A nanobody against an aspartate/glutamate leucyltransferase

The starting design was a 118-residue nanobody that lay against an alphaproteobacterial aspartate/glutamate leucyltransferase mainly through its CDR2 and CDR3 loops. All structures and effects on binding described here came from computation, not laboratory tests. Numbering is sequential along each chain, not by an antibody scheme.

Target: MSRANQSFLRNDWSQIERVFYMTAPAPCPYLPHRTERKLITALDFGDDESFDQLSWSGFRRSHEIAYRPACPSCNACKSARIDVARHRPSRTQAKIMRRNADLSRSVQPARCSTEHWTLFDGYIRNRHGDSEMALMTPDDLRMMIEQTTVESGLLEWRDAEGSLRACMLYDVMADGFSAVYSFFDTEDTRRSLGTFCILDAVEHLAEVGLSKLYLGYWIEGSTTMDYKNQFSGVEVHAKGRWLAVASEPGTS

Starting design: QVQLVESGGGLVQPGGSLRLSCVDSRSSSGDGVYNWYRQAPGKERELVAALYMGVLPRYADSVKGRFTISRDNAKNTVYLQMRDLKPEDTAVYYCNLSGLETGSSGPWGQGTQVTVSS

Predicted starting complex, target first:
Amino acid sequence: MSRANQSFLRNDWSQIERVFYMTAPAPCPYLPHRTERKLITALDFGDDESFDQLSWSGFRRSHEIAYRPACPSCNACKSARIDVARHRPSRTQAKIMRRNADLSRSVQPARCSTEHWTLFDGYIRNRHGDSEMALMTPDDLRMMIEQTTVESGLLEWRDAEGSLRACMLYDVMADGFSAVYSFFDTEDTRRSLGTFCILDAVEHLAEVGLSKLYLGYWIEGSTTMDYKNQFSGVEVHAKGRWLAVASEPGTS
Amino acid sequence: QVQLVESGGGLVQPGGSLRLSCVDSRSSSGDGVYNWYRQAPGKERELVAALYMGVLPRYADSVKGRFTISRDNAKNTVYLQMRDLKPEDTAVYYCNLSGLETGSSGPWGQGTQVTVSS
């Protein structure tokens, strides 16, 4: 309420200008022997049209900023999205959906609770034990979820006992959701909850009449971020436009 | 071992100014975030200002327009220039250099005390 009004000066047009910054060259964190640079800008509260346009141009959000790759001689990082209308679950993916049919999805405000922290802590310790992410505190998670200047929300998946099993932080776009971060229970790996969250988010978007699920960056040549080959209907942003990627639904 | 040392705190009257310094003994990081936090008695630590990836400043609403974060690469020093100080700015101020998602993680040093009183 009052926070949104503090981003504007009365009778002042100067807040319309957008400033972009270029980061210094640094070693690429994803591909060895590559140099990265980023183009970054601030996302002011209530600036939904800019967020849509930045996201359609390949930017992604973290906290109150948006950034995209601007590497001097590398184009491996491509913003990726799933086109809801073209997506068709593979046989394996249909099995994943059935295996998780006991979970109920809900849409919740982007507010962090102790329950979210407990799920996240278990997730990070299992998946990223010695990584920098394992150093996150409950306050860091709260800021990741709540420190946003765009419309954001949580998809939650709960079992029949009401226990939180998976969570996806998303941003609202005019044409769909942008998935910011997902965390989930890692004790029953047969559920494939990471894949399930994406599949069920696509289902949710279809139910509410939205057309795109943005997945962040696909990194050509990196096995850890190469999810475009898992899903049908994937599009990538390259050369100023969104291009369909030919892929086959998985069959197992 | 990381050694970030805060200095520049003190006692100041309302409306006054202080400049806090944070010396980073390591080589600079291009992708990190320099943060200033503060913690008042009985309150949780809160982010005051951040310098994202060394180039993009952001501020808490309570200090926007009054505080300026900056970096002097030649001195490996991050500054928090505080102007128009108010009693509610009274706190211990801490700096850190973090990854994008880990800005509130420890370990925390002693910080530097800022006290604003008439």

In CDR2, Y52, M53, V55 and L56 covered a largely nonpolar target patch around Y21, T23, I40 and I65, while R58 formed salt bridges with the target's D44 and E64. CDR3 reached the target's S62, M133, M136 and D140, and D31 in CDR1 paired with its K38. Each step applied several swaps to the incumbent, the best design so far. Below, swapped residues are the binder's and their contacts the target's.

The first step was L56F/R58H/G103K. L56 had nestled among Y21, I40, T41, A42 and I65, R58 had held D44 and E64, and G103 had grazed D140. The predicted result was a severe impairment, and the start remained the incumbent. No reliable placement emerged. A ring may have crowded the leucine's site, and mostly neutral histidine would replace arginine poorly.

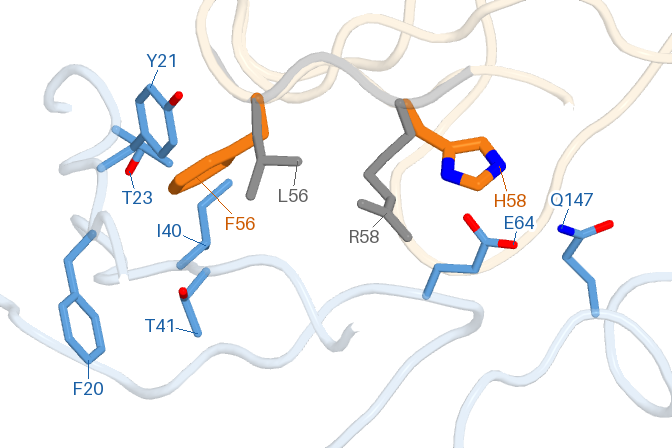
L56F/R58H laid onto the earlier pose near Y21, I40 and E64, with old side chains gray, new ones orange and target residues blue. The close-ups each come from a single predicted structure, whose polar contacts are dashed; only those that persist from model to model count as bonds in the text.

Next came R58K/S104L, replacing that same arginine and a serine hydrogen-bonded to D140. The model showed a regression from the incumbent. In a shifted pose, K58 kept E64 but lost D44 and A42, while L104 met F120, M133 and M136. Lysine apparently could not span both acids as arginine's broad guanidinium had, though the swaps were not tested separately.

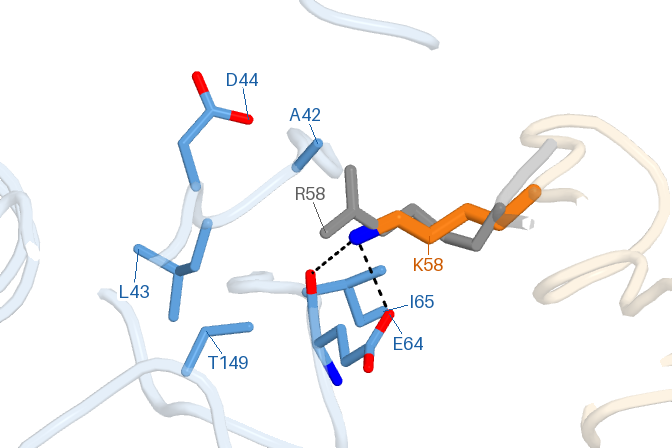
R58K beside the target's A42, D44 and E64.

In P57W/E101Y/S105M, the old E101 had hydrogen-bonded to S62 and rested against M133 and M136. P57 had only brushed Y21, and S105 had skimmed L135, T137 and D140. The variant showed far poorer predicted binding and was dropped. Its placement was uncertain, perhaps because every swap added bulk.

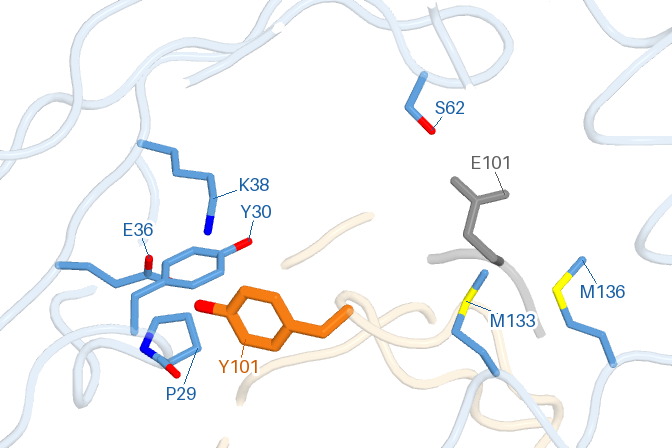
E101Y laid onto the earlier pose among the target's K38, S62, M133 and M136.

P57F/E101W/T102L revisited P57 and E101 and also replaced a threonine lying loosely by E132, M136 and D140. Following these swaps, the modelled complex was much less stable, and the incumbent stayed. There were no dependable contacts to read. Both this step and the previous one put rings at 57 and 101, leaving either position suspect.

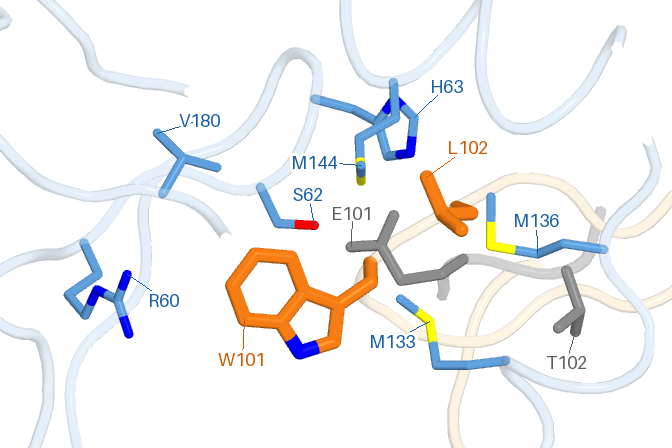
E101W/T102L near the target's S62, H63, M133 and M136.

V55M/P57S/L100Y/E101D changed those two positions again, along with V55, which touched Y21, T23 and I40, and L100, which touched S62. In sum, the prediction was a major setback, and nothing was kept. The model found no convincing arrangement, so the cause could not be traced to one swap.

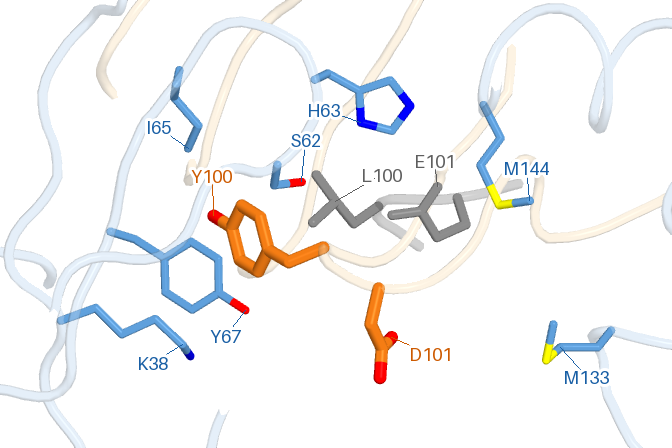
L100Y/E101D near the target's K38, S62, I65 and Y67.

Y52D/S105Y replaced a tyrosine resting on I65 and the lightly engaged S105. The binder was predicted to be far looser than the incumbent and was set aside. Its position was unresolved. Aspartate would put a charge against nonpolar I65 and near acidic E64, a plausible penalty, although Y105 may have contributed.

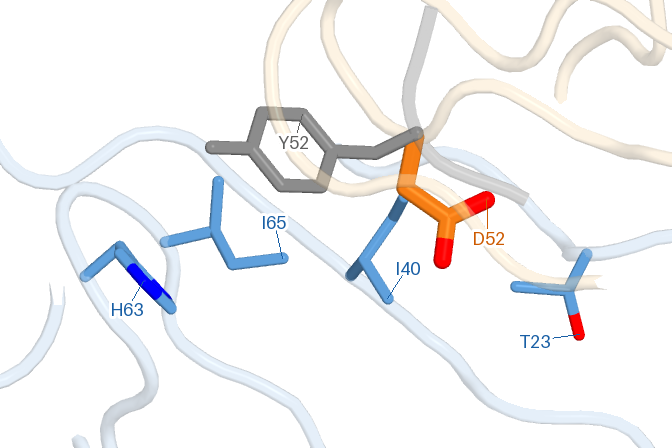
Y52D near the target's I40, H63 and I65.

D31N/G99Y/G103M altered an aspartate that paired with K38 but lay close to like-charged E36, and two glycines that grazed E132 and D140, respectively. This was a probable improvement on the target, and it became the incumbent. Y99 hydrogen-bonded to E132, M103 settled against H63, M144 and V180, and N31 only brushed its old neighbours. The pose shifted, bringing the binder's framework Y37 onto M143 and its E44 into a salt bridge with R142, while its S104 let go of D140. Filling vacant space and easing repulsion could both have helped.

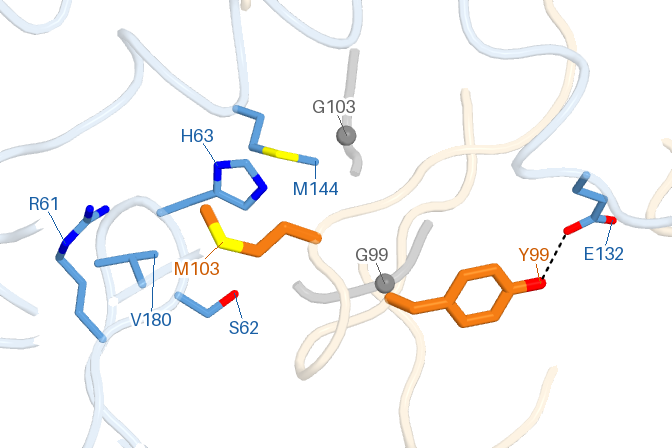
G103M/G99Y near the target's H63, E132, M144 and V180, with the old binder laid onto the new pose.

Y52R/Y99T/M103V/S105A removed the tyrosine on I65, the new side chains at E132 and M144, and a serine now hydrogen-bonded to D140. The model indicated a steep regression, so the incumbent stood. No trustworthy complex formed. The shorter CDR3 residues probably could not reach their partners, and arginine may have suited I65 poorly.

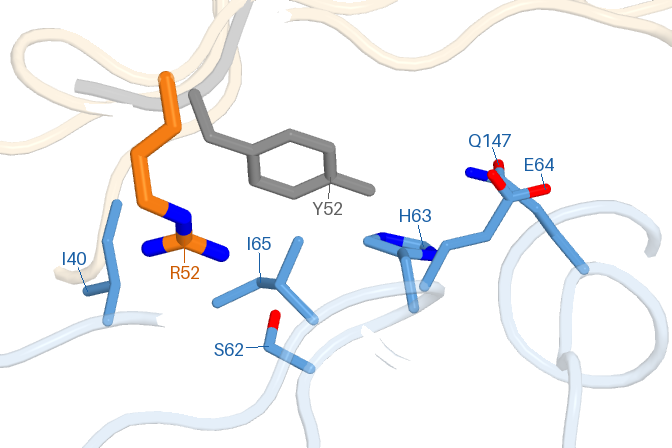
Y52R laid onto the earlier pose near the target's H63, E64 and I65.

Before V55L/E101W/S105I, V55 touched Y21 and I40, and S105 bonded to D140. E101 now lay by E36 and Y67, forming a salt bridge with K38. The variant showed poorer predicted binding and was not retained. L55 kept only Y21, W101 merely leaned on K38, and I105 moved to E132. Greater hydrophobicity seemingly did not repay the lost polar bonds and fit.

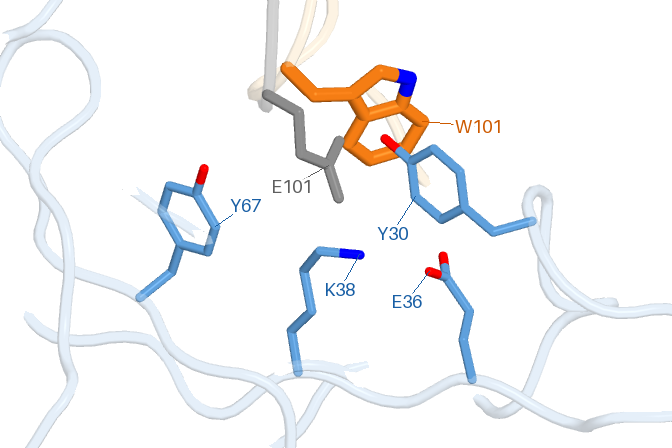
E101W among the target's Y30, E36, K38 and Y67.

R58Y/L100V/S104V replaced the arginine bridging D44 and E64, a leucine now touching K38, S62, I65 and Y67, and a serine against M133. Afterwards the modelled complex was far less stable, leaving the incumbent in place. Y58 made no lasting contact, V100 lost K38 and Y67, and V104 met L135 and M136. The pose shifted and the framework contacts with M143 and R142 disappeared. Losing the arginine's charge was a likely contributor.

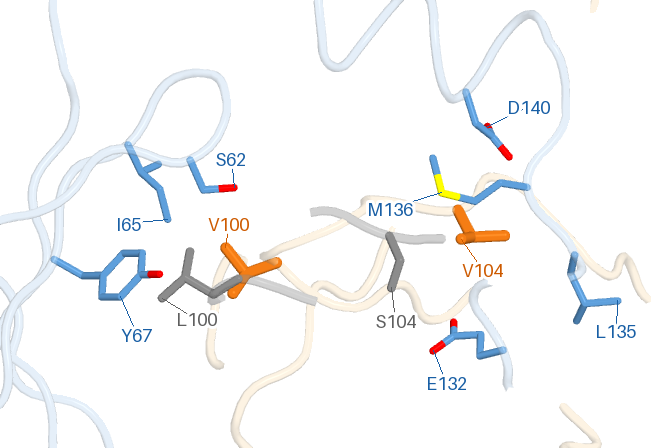
L100V/S104V near the target's S62, I65, L135 and M136.

L100Y/S104T changed the same leucine, whose backbone also bonded to S62, and the same serine beside M133. The computed outcome was a setback, and both swaps were discarded. Y100 retained only Y67, T104 met L135 and M136, and the framework again released M143 and R142. Leucine apparently fitted position 100 better than either valine or a ring, though other swaps accompanied each.

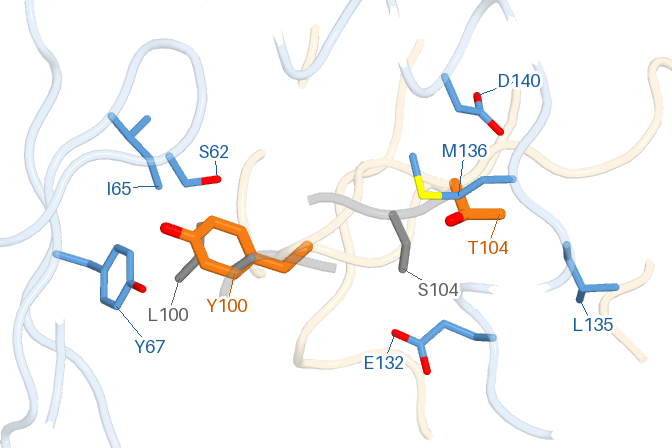
L100Y/S104T near the target's S62, Y67, L135 and M136.

V55A/L56Y/L100M/S105D altered both CDR2 residues covering Y21 and I40, the leucine by S62, and the serine bonded to D140. The binder was expected to be much looser than the incumbent, which was kept. No credible placement was found. Reshaping the nonpolar contacts and setting an acid beside D140 were both possible causes.

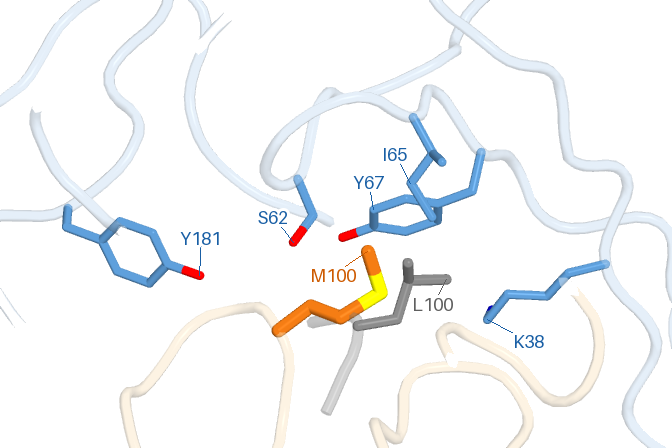
L100M among the target's K38, S62, I65 and Y67.

Y52W/S104D replaced the tyrosine on I65 and the serine on M133. The model pointed to a severe impairment, and neither swap went forward. The binder had no well-defined position. Tryptophan may have been too large, or aspartate unwelcome among the target's methionines.

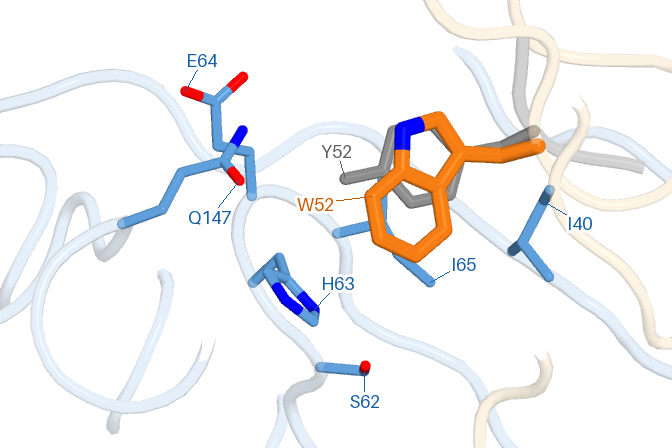
Y52W near the target's I40, H63, E64 and I65.

G30Y/V33I changed two CDR1 residues that had no persistent target contact. It was a predicted improvement on the incumbent and took its place. I33 reached H63, while the binder's new Y30 still touched nothing steadily. Elsewhere, the binder's Y52 met H63, its Y37 bonded to Q147 and its W108 met M143. The gain may have been partly indirect, and the contacts did not reveal a role for the added tyrosine.

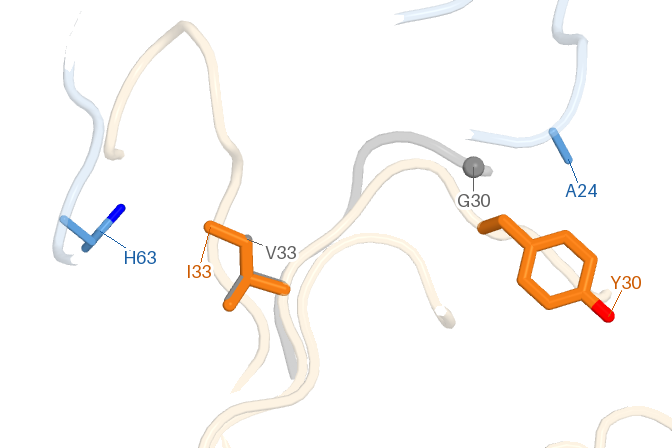
V33I/G30Y with the target's A24 and H63.

In G32V/M53L/P57A/S104L, the old M53 had touched T23 and I40 and S104 had touched M133, while G32 and P57 had no stable partners. The variant showed better predicted binding and became the incumbent. L104 sat among F120, I124, M133, M136, M144 and Y181, L53 added K38, and V32 and A57 stayed clear of the target. The binder's Y30 reached A26 and P27 and its N31 bonded to E36, though some contacts, including the two newly made by I33 and Y37, lapsed. Filling the hydrophobic pocket was a plausible but unisolated cause. S104L had earlier lost alongside R58K, in a different pose, suggesting that its value depended on context.

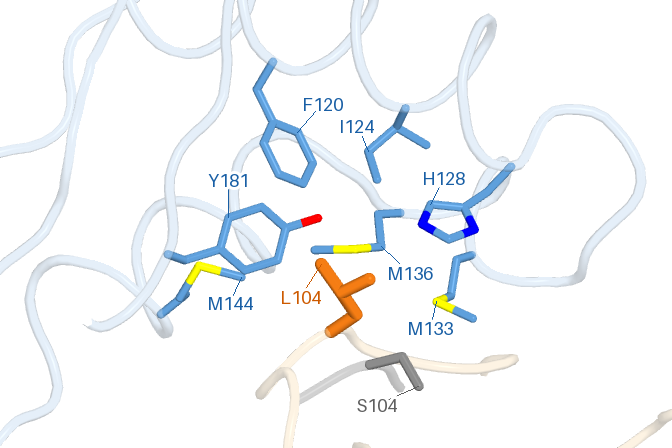
S104L among the target's F120, I124, M133, M136, M144 and Y181.

This design, carrying G30Y/D31N/G32V/V33I/M53L/P57A/G99Y/G103M/S104L, was the best overall. It had a confidently modelled interface and was predicted to bind far better than the start.

Final design: QVQLVESGGGLVQPGGSLRLSCVDSRSSSYNVIYNWYRQAPGKERELVAALYLGVLARYADSVKGRFTISRDNAKNTVYLQMRDLKPEDTAVYYCNLSYLETMLSGPWGQGTQVTVSS

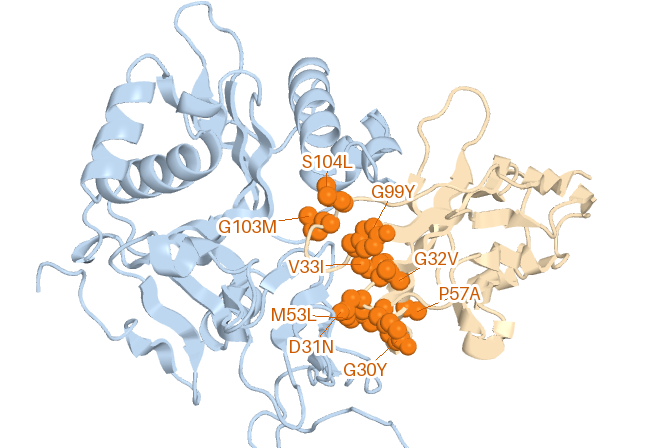
The whole final complex, with the target pale blue, the binder pale orange and side chains differing from the start as orange spheres.

For this target, the predictions favored two hydrophobic anchors edged by polar bonds. In CDR2, Y52 and the aliphatic residues at 53, 55 and 56 covered the target's Y21, T23, I40 and I65, with R58 spanning its D44 and E64. In CDR3, the preferred combination was leucine at 100 by the target's S62 and Y67, methionine at 103 by its H63 and M144, and leucine at 104 in its methionine-rich pocket. Around these, the binder's Y99 bonded to E132, its neutral N31 to E36 and its framework E44 to R142.

The predictions argued against replacing the binder's Y52, R58 or E101, putting rings at 56, 57 or 100, or bringing acids or bulk to 105 beside the target's D140. Since swaps always came in groups, these preferences were firmer for combinations than for any single residue.